Engineer: The target is a PadR family transcriptional regulator from Chishuiella sp., with this sequence: MIDSQLYKGSLQPILLKLLQDNGKMYGYEMTQKIKLISNNQLEIKEGALYPALHKLEAQGIIEVEAEKIDGRIRKYYKLTEFGEKESVNRLQSIVNTLEQLQQLLQPQNI

The starting design is a 66-residue minibinder: SEEESEERRERLERIERLKREAISLFERYQRLIEEGIGEDDPELQELGQQLVIAVAMLASEIAALQ

Modelled complex:
């Protein structure tokens, strides 16, 4: 099992993709989903997760809402209208970059 | 040292594996898009999630080579 040692800034695209696909999510659900999708190779700790979420909120990309469930207050995260548009643009940019890198990175090179 | 050379070799092998995986995921993802599969399709969503994670892991391994 690999501890989360992601390149700085790589977590935000992952969080946006999860929210785009699943709608609203609680913080622990995001960490559990990432662990599952990565075959337990990527375990994101709260110390990395919540600063990334706060940054996205400050940028207006996500919003936080409180719900009262079984007498407890739970916070969930979801994309704003701006965030929906931004998430699509960021994913498309990643895909375009990979396509260009595939053409430039010749598999038989050194 | 010999230990440092082996660690670098292992990292390069992981990078190559992640690169092939990301390319494979990207090609499958692109094919579904070209077929007109909608953004709500579970297969497309799973491929996109796998792709973003694979790219993030690849970038981290490359940064560690520094």
């Amino acid at each position: 099992m690999i501890d989360s040692q992601l390149y700085k800034g790589s977590l935000q695209p992952i969080l946006l993709k999860l929210l785009q696909d699943n709608g609203k999510m609680y913080g622990y659900e995001m960490t559990q989903k990432i662990k599952l999708i990565s075959n337990n190779q990527l375990e994101i700790k709260e110390g990395a997760l919540y600063p990334a979420l706060h940054k996205l909120e400050a940028q207006g990309i996500i919003e936080v809402e409180a719900e009262k469930i079984d007498g407890r207050i739970r916070k969930y995260y979801k994309l704003t209208e701006f965030g929906e548009k931004e998430s699509v643009n960021r994913l498309q940019s990643i895909v375009n970059t990979l396509e260009q890198l595939q053409q430039l990175l010749q598999p038989q090179n050194i | 040292s010999e230990e440092e050379s082996e660690e670098r070799r292992e990292r390069l092998e992981r990078i190559e594996r992640l690169k092939r995986e990301a390319i494979s995921l990207f090609e499958r993802y692109q094919r579904l898009i070209e077929e007109g599969i909608g953004e709500d399709d579970p297969e497309l969503q799973e491929l996109g999630q796998q792709l973003v994670i694979a790219v993030a892991m690849l970038a981290s391994e490359i940064a560690a080579l520094q």

How does it sit?

Analyst: The structures and binding effects here are all computed, not measured. The binder's second helix lays Val52, Ile53 and Ala56 around the target's Ile14. Its Gln49 hydrogen-bonds to target Asp21, and its Ser60 to the backbone of target Tyr7. From the first helix, Phe26 and Tyr29 meet target Val95 and Leu91. This is our template until a mutant improves on it.

Engineer: Take Q45H with Q49R, in the second helix. Both glutamines touch target Asp21, and Gln49 also lies against the target's Lys17, Leu18 and Ile37.

Analyst: The pair comes out behind in the prediction, with no reliable placement on the target. Arginine near target Lys17 may be repelled, but neither swap is tested alone.

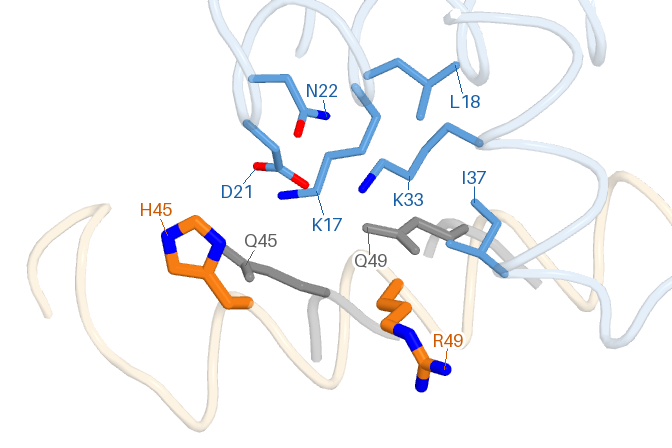
Q45H and Q49R near target Lys17, Asp21 and Ile37, with old side chains gray, new ones orange and target residues blue. In every panel, a dashed line is a polar contact in that particular model; the description keeps to bonds found in a majority of the models.

Engineer: What about Q30K? Gln30, in the first helix, has no lasting contact with the target.

Analyst: It is expected to hurt. The binding pose becomes uncertain, and the contacts don't explain why.

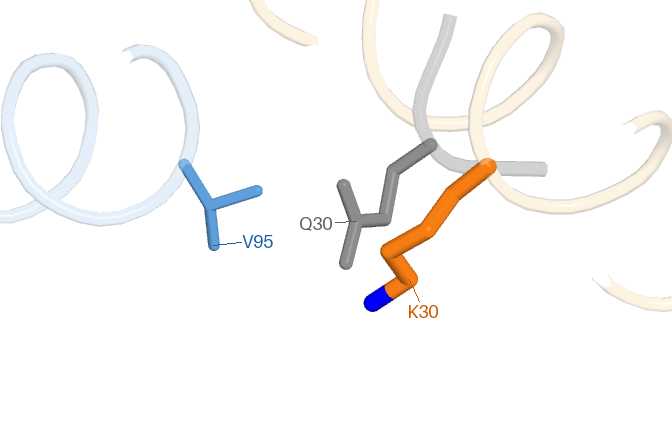
Q30K beside target Val95.

Engineer: And F26L, where the ring rests on target Val95?

Analyst: A large predicted gain, so Leu26 joins the template. Leucine still meets Val95, and its smaller, branched side chain probably fits that helix face better than a rigid ring.

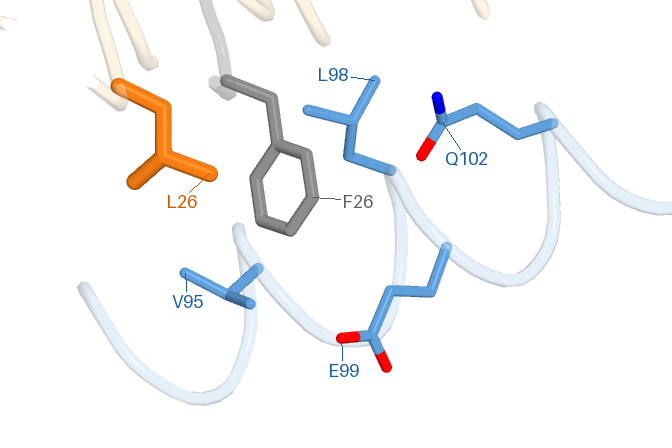
F26L with target Val95, Leu98, Glu99 and Gln102.

Engineer: Y29F removes the hydroxyl from the tyrosine lying on target Leu91.

Analyst: That mutant falls far behind in the prediction and has no dependable pose. The hydroxyl seems to matter, although it has no identified partner on the target.

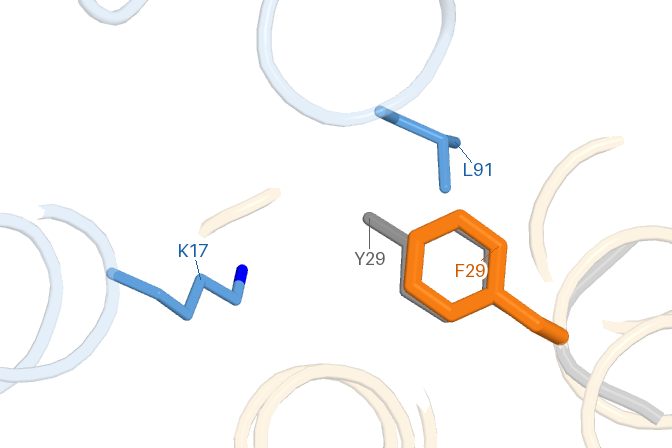
Y29F laid onto the earlier design's pose, near target Lys17 and Leu91.

Engineer: How does S60A fare? In this template Ser60 touches target Leu6 and Tyr7 and bonds to the latter's backbone.

Analyst: It is a predicted loss. Alanine keeps both neighbors but cannot make the hydrogen bond, and binder Ala63 loses Tyr7. The hydroxyl may help seat this end of the helix.

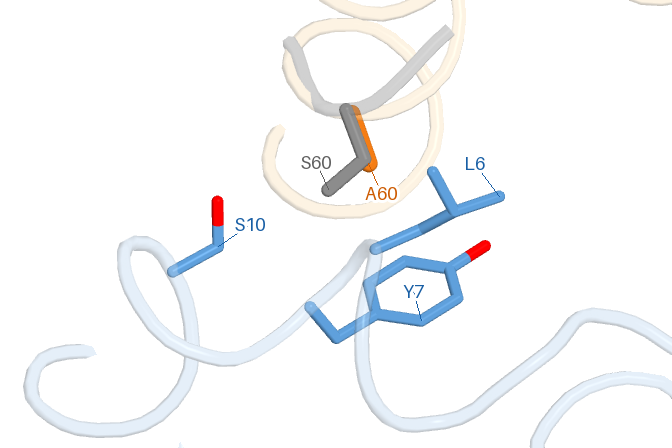
S60A with target Leu6, Tyr7 and Ser10.

Engineer: Now L51F with V52W. Both old residues touch target Ile94, and Val52 also meets target Pro13, Ile14 and Lys17.

Analyst: Together they are expected to hurt badly. No convincing complex forms in the model. Val52 sits between target helices, where added bulk probably has little room, though either swap could be responsible.

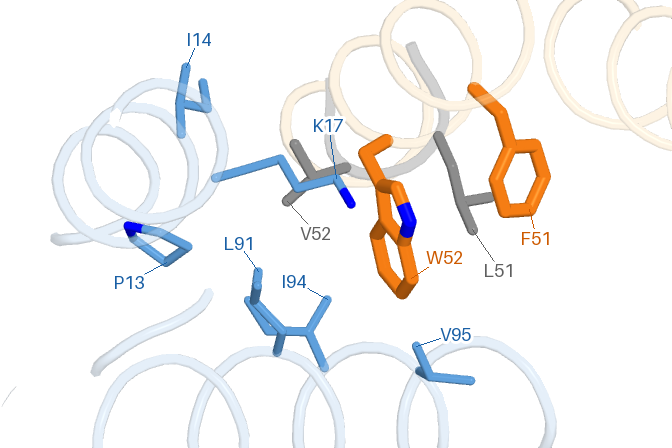
L51F and V52W among target Pro13, Ile14, Lys17 and Ile94.

Engineer: A63L enlarges the alanine against target Tyr7, near the binder's end.

Analyst: The predicted loss is large. Leucine only grazes target Leu6, while binder Ser60 loses both its packing and its hydrogen bond with Tyr7. The extra bulk may push the helix end away.

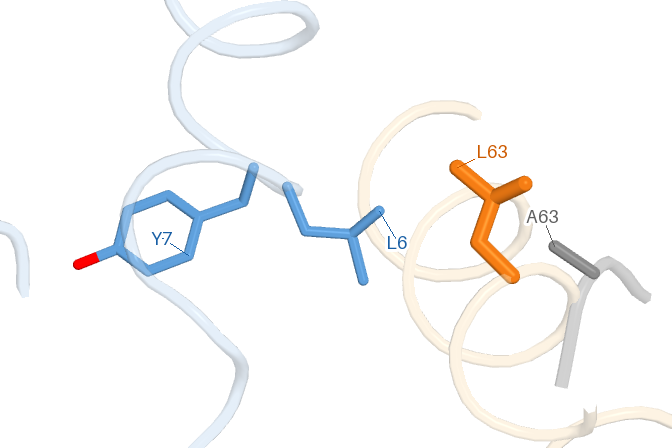
A63L beside target Leu6 and Tyr7.

Engineer: What of L58V with S60D? Leu58 rests on target Leu101, and Ser60 on target Leu6 and Tyr7.

Analyst: This mutant comes out behind in the prediction. Val58 makes no stable contact, and Asp60 keeps Leu6 and the backbone bond but stops packing against Tyr7. Binder Ala22 also leaves target Leu98. Thinner packing or the new charge could be the cause.

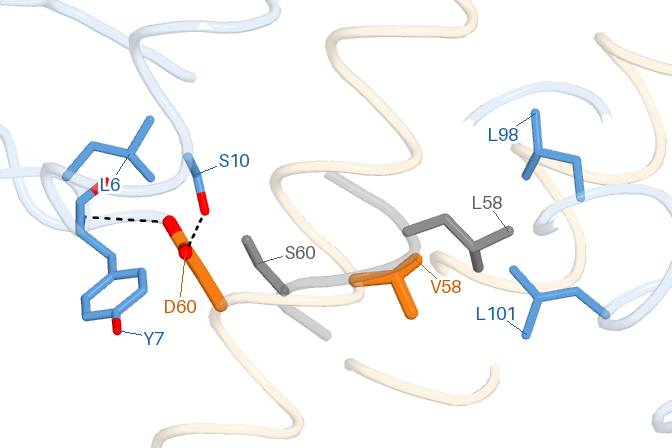
L58V and S60D with target Leu6, Tyr7, Leu98 and Leu101.

Engineer: K19L replaces a first-helix lysine that lies against target Leu105.

Analyst: That swap is expected to hurt. Leucine doesn't hold the contact, and binder Ser60 loses its backbone bond. Lysine's long carbon chain may supply reach that leucine lacks.

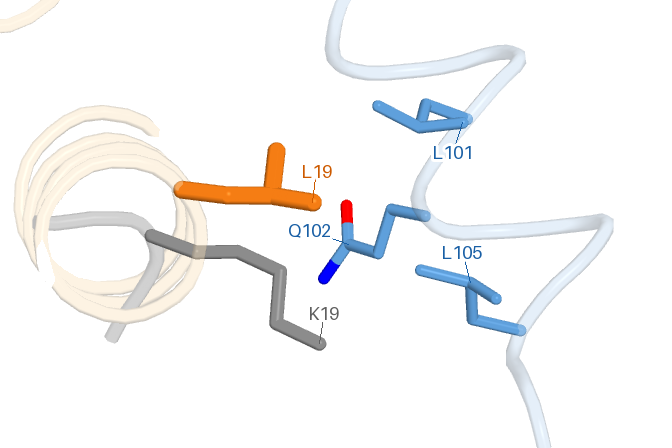
K19L near target Leu101, Gln102 and Leu105.

Engineer: And I23L, one turn along, where isoleucine touches target Gln102?

Analyst: The prediction is about level, so the template stays. Leucine meets target Leu98 instead, perhaps an even trade. Binder Ser60 loses its backbone bond here too, so that bond alone probably doesn't decide the outcome.

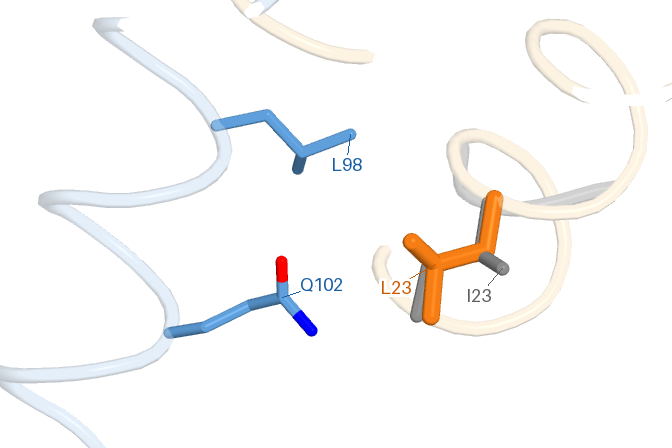
I23L with target Leu98 and Gln102.

Engineer: Next door, A22M lengthens the alanine facing target Leu98.

Analyst: A large predicted loss, leaving no trustworthy pose. The helices may approach too closely there to admit methionine.

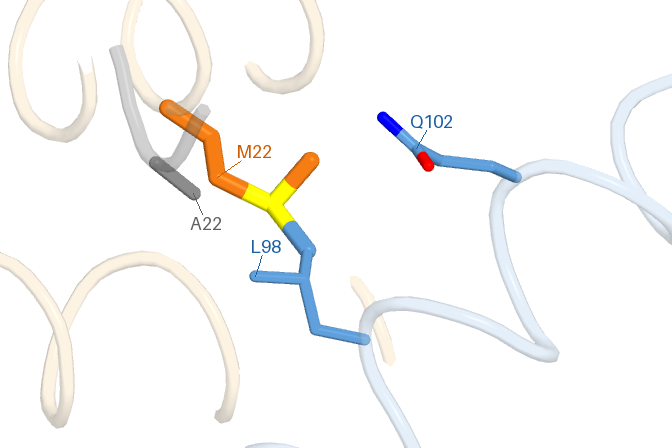
A22M near target Leu98 and Gln102.

Engineer: V55A trims a second-helix valine that touches target Ile94 and Thr97.

Analyst: It comes out ahead in the prediction and is carried forward. Alanine just brushes Ile94. Binder Leu26 gains target Glu99, while binder Leu58 leaves target Leu101. Less bulk may let the helices settle more comfortably.

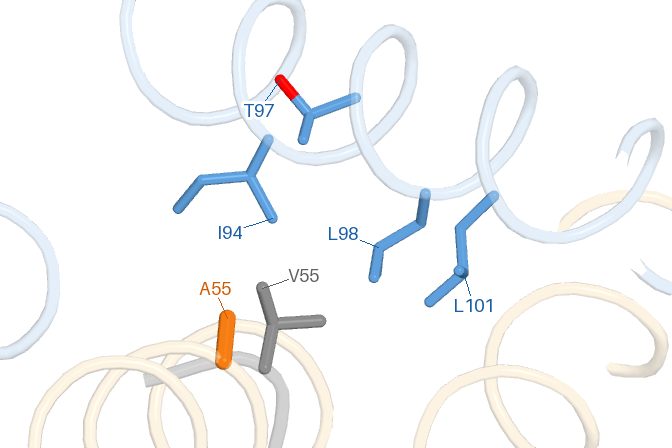
V55A with target Ile94, Thr97, Leu98 and Leu101.

Engineer: Consider I23F with A56Y. Ile23 touches target Gln102, and Ala56 sits on target Ser10 and Ile14.

Analyst: The pair is expected to help, and both enter the template. Phe23 keeps Gln102 and adds target Leu101. Tyr56 keeps alanine's partners and reaches target Gly9, Leu11 and Leu42, while binder Val52 picks up target Pro13. Tyrosine appears to fill a hollow, but the credit can't be assigned to either swap.

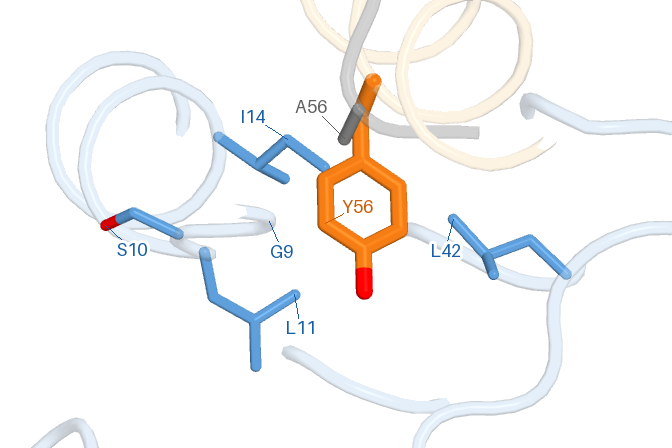
A56Y among target Gly9, Ser10, Leu11, Ile14 and Leu42.

Engineer: Then F23H with L58V? Phe23 covers target Leu101 and Gln102, and Leu58 now has no regular partner.

Analyst: They land far behind in the prediction. His23 only skims Gln102, Val58 hardly reaches target Leu105, and binder Arg17 loses a hydrogen bond to target Gln41. A polar ring may suit Leu101 poorly, though L58V also appears in an earlier losing pair.

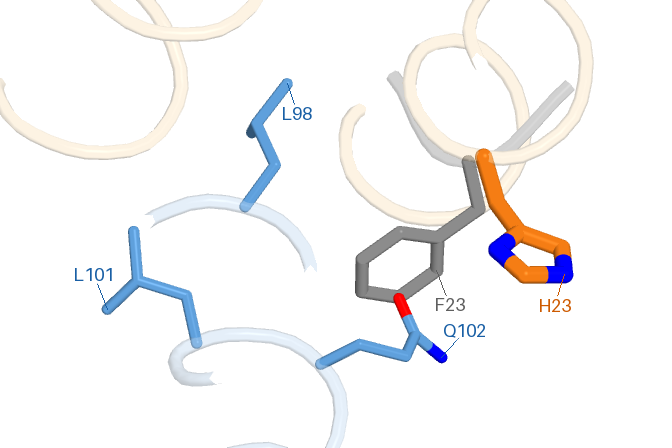
F23H with target Leu98, Leu101 and Gln102.

Engineer: E3L changes a glutamate near the binder's start, away from the interface.

Analyst: Essentially no predicted change, and it isn't kept. Binder Ala22 slips off target Leu98, but Leu3 itself stays clear of the target, which probably explains the indifference.

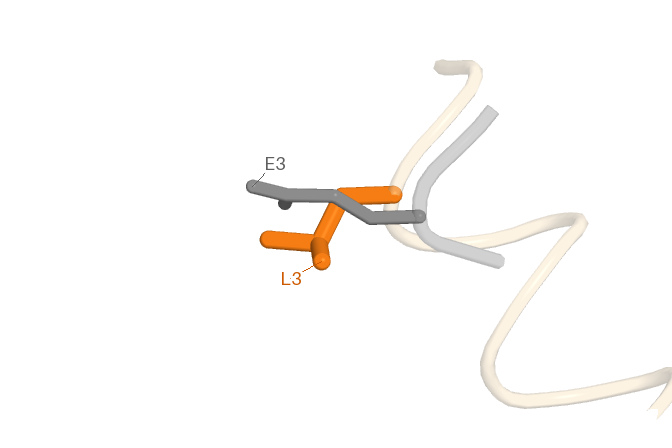
E3L, with no target residue close enough to draw.

Engineer: How about M57Y? The methionine lies on the target's loop residues Gln41 and Leu42.

Analyst: It is expected to hurt considerably. Tyrosine bonds to the Leu42 backbone, but methionine's packing goes, as does the bond from binder Arg17 to Gln41. Contacts also reshuffle along target Leu98, Leu101 and Leu105. A flexible chain probably follows this loop better than a ring.

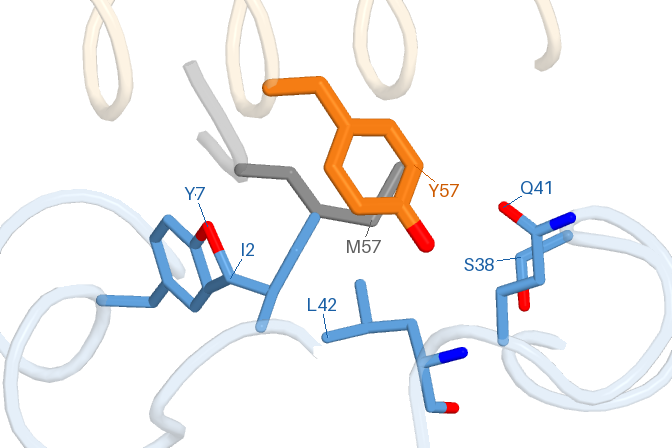
M57Y near target Ser38, Gln41 and Leu42.

Engineer: Take L26D with Y56F. Leu26 touches target Val95, Leu98 and Glu99, and Tyr56 spans from target Gly9 across to Leu42.

Analyst: The result is a large predicted loss. Asp26 scarcely meets Val95, while Phe56 keeps all of tyrosine's partners except Gly9. Binder Arg17 and Gln30 lose their bonds to target Gln41 and Glu99. I suspect the charge placed on a hydrophobic patch beside a glutamate, but the missing hydroxyl may contribute.

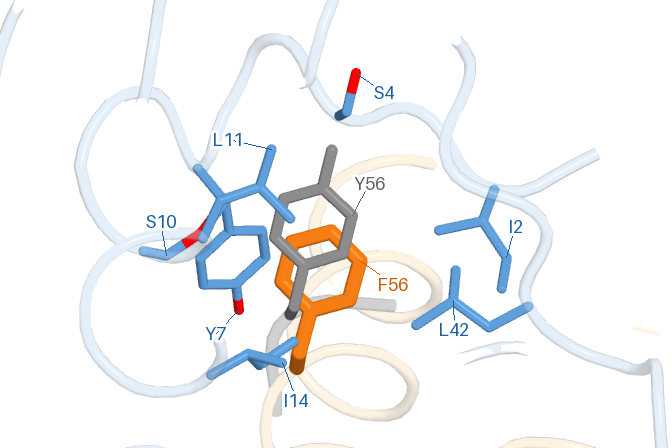
Y56F with target Ser10, Leu11, Ile14 and Leu42.

Engineer: And L26Y alone, on that same patch of target Val95, Leu98 and Glu99?

Analyst: It comes out behind in the prediction. Tyrosine keeps Val95 and hydrogen-bonds to Glu99, but binder Gln30 loses its own bond there. Binder positions 26 and 22 both give up Leu98, and Phe23 leaves target Leu101. As with the original phenylalanine, a ring seems to fit less well than leucine.

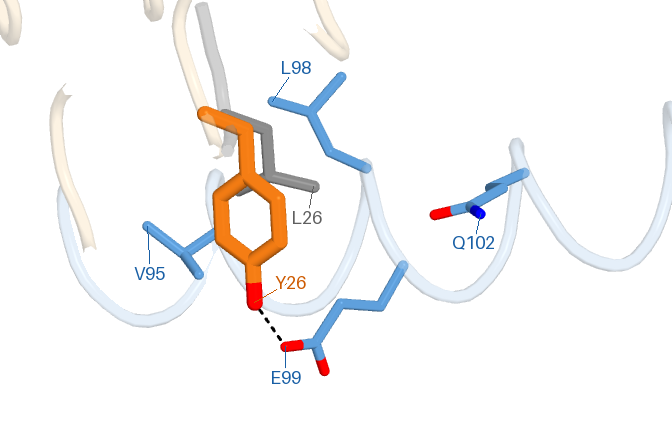
L26Y with target Val95, Leu98, Glu99 and Gln102.

Engineer: V52S puts serine where valine meets target Pro13, Ile14, Lys17 and Ile94.

Analyst: That is expected to hurt greatly. Serine retains only Ile14, the first helix's contacts shift, and binder Gln30 loses its bond to target Glu99. A small polar group probably leaves this mostly hydrophobic site underfilled.

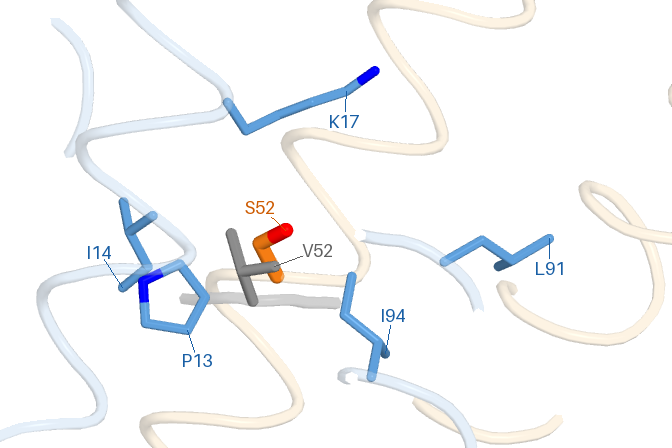
V52S among target Pro13, Ile14, Lys17 and Ile94.

Engineer: Which design stands best overall?

Analyst: The one carrying F26L, V55A, I23F and A56Y, far ahead of the start in the prediction and with a confidently modelled interface: SEEESEERRERLERIERLKREAFSLLERYQRLIEEGIGEDDPELQELGQQLVIAAYMLASEIAALQ

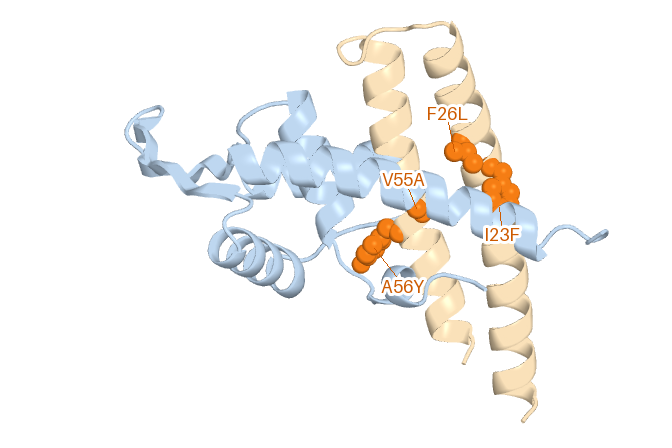
The final complex, with the target pale blue, the binder pale orange and side chains that differ from the start as orange spheres.

Engineer: So what does this target want from a binder?

Analyst: The predictions favor well-sized hydrophobic side chains on two patches. Around target Ile14 and the nearby loops, that means the binder's compact Val52 and Ile53, a large Tyr56 and a flexible Met57. Along the target helix from Ile94 to Leu105, it means leucine at binder position 26, alanine at 22 and 55, a long Lys19, and Phe23, whose benefit is seen only together with Tyr56. Around these, the binder's Arg17, Gln30 and Gln49 supply hydrogen bonds, and Tyr29 and Ser60 are best left with their hydroxyls.

The predictions disfavor bulk at binder positions 22 and 63, rings at 26 and 57 or at 51 and 52 together, and a small polar residue at 52. A new hydrogen bond is not expected to make up for the packing it displaces.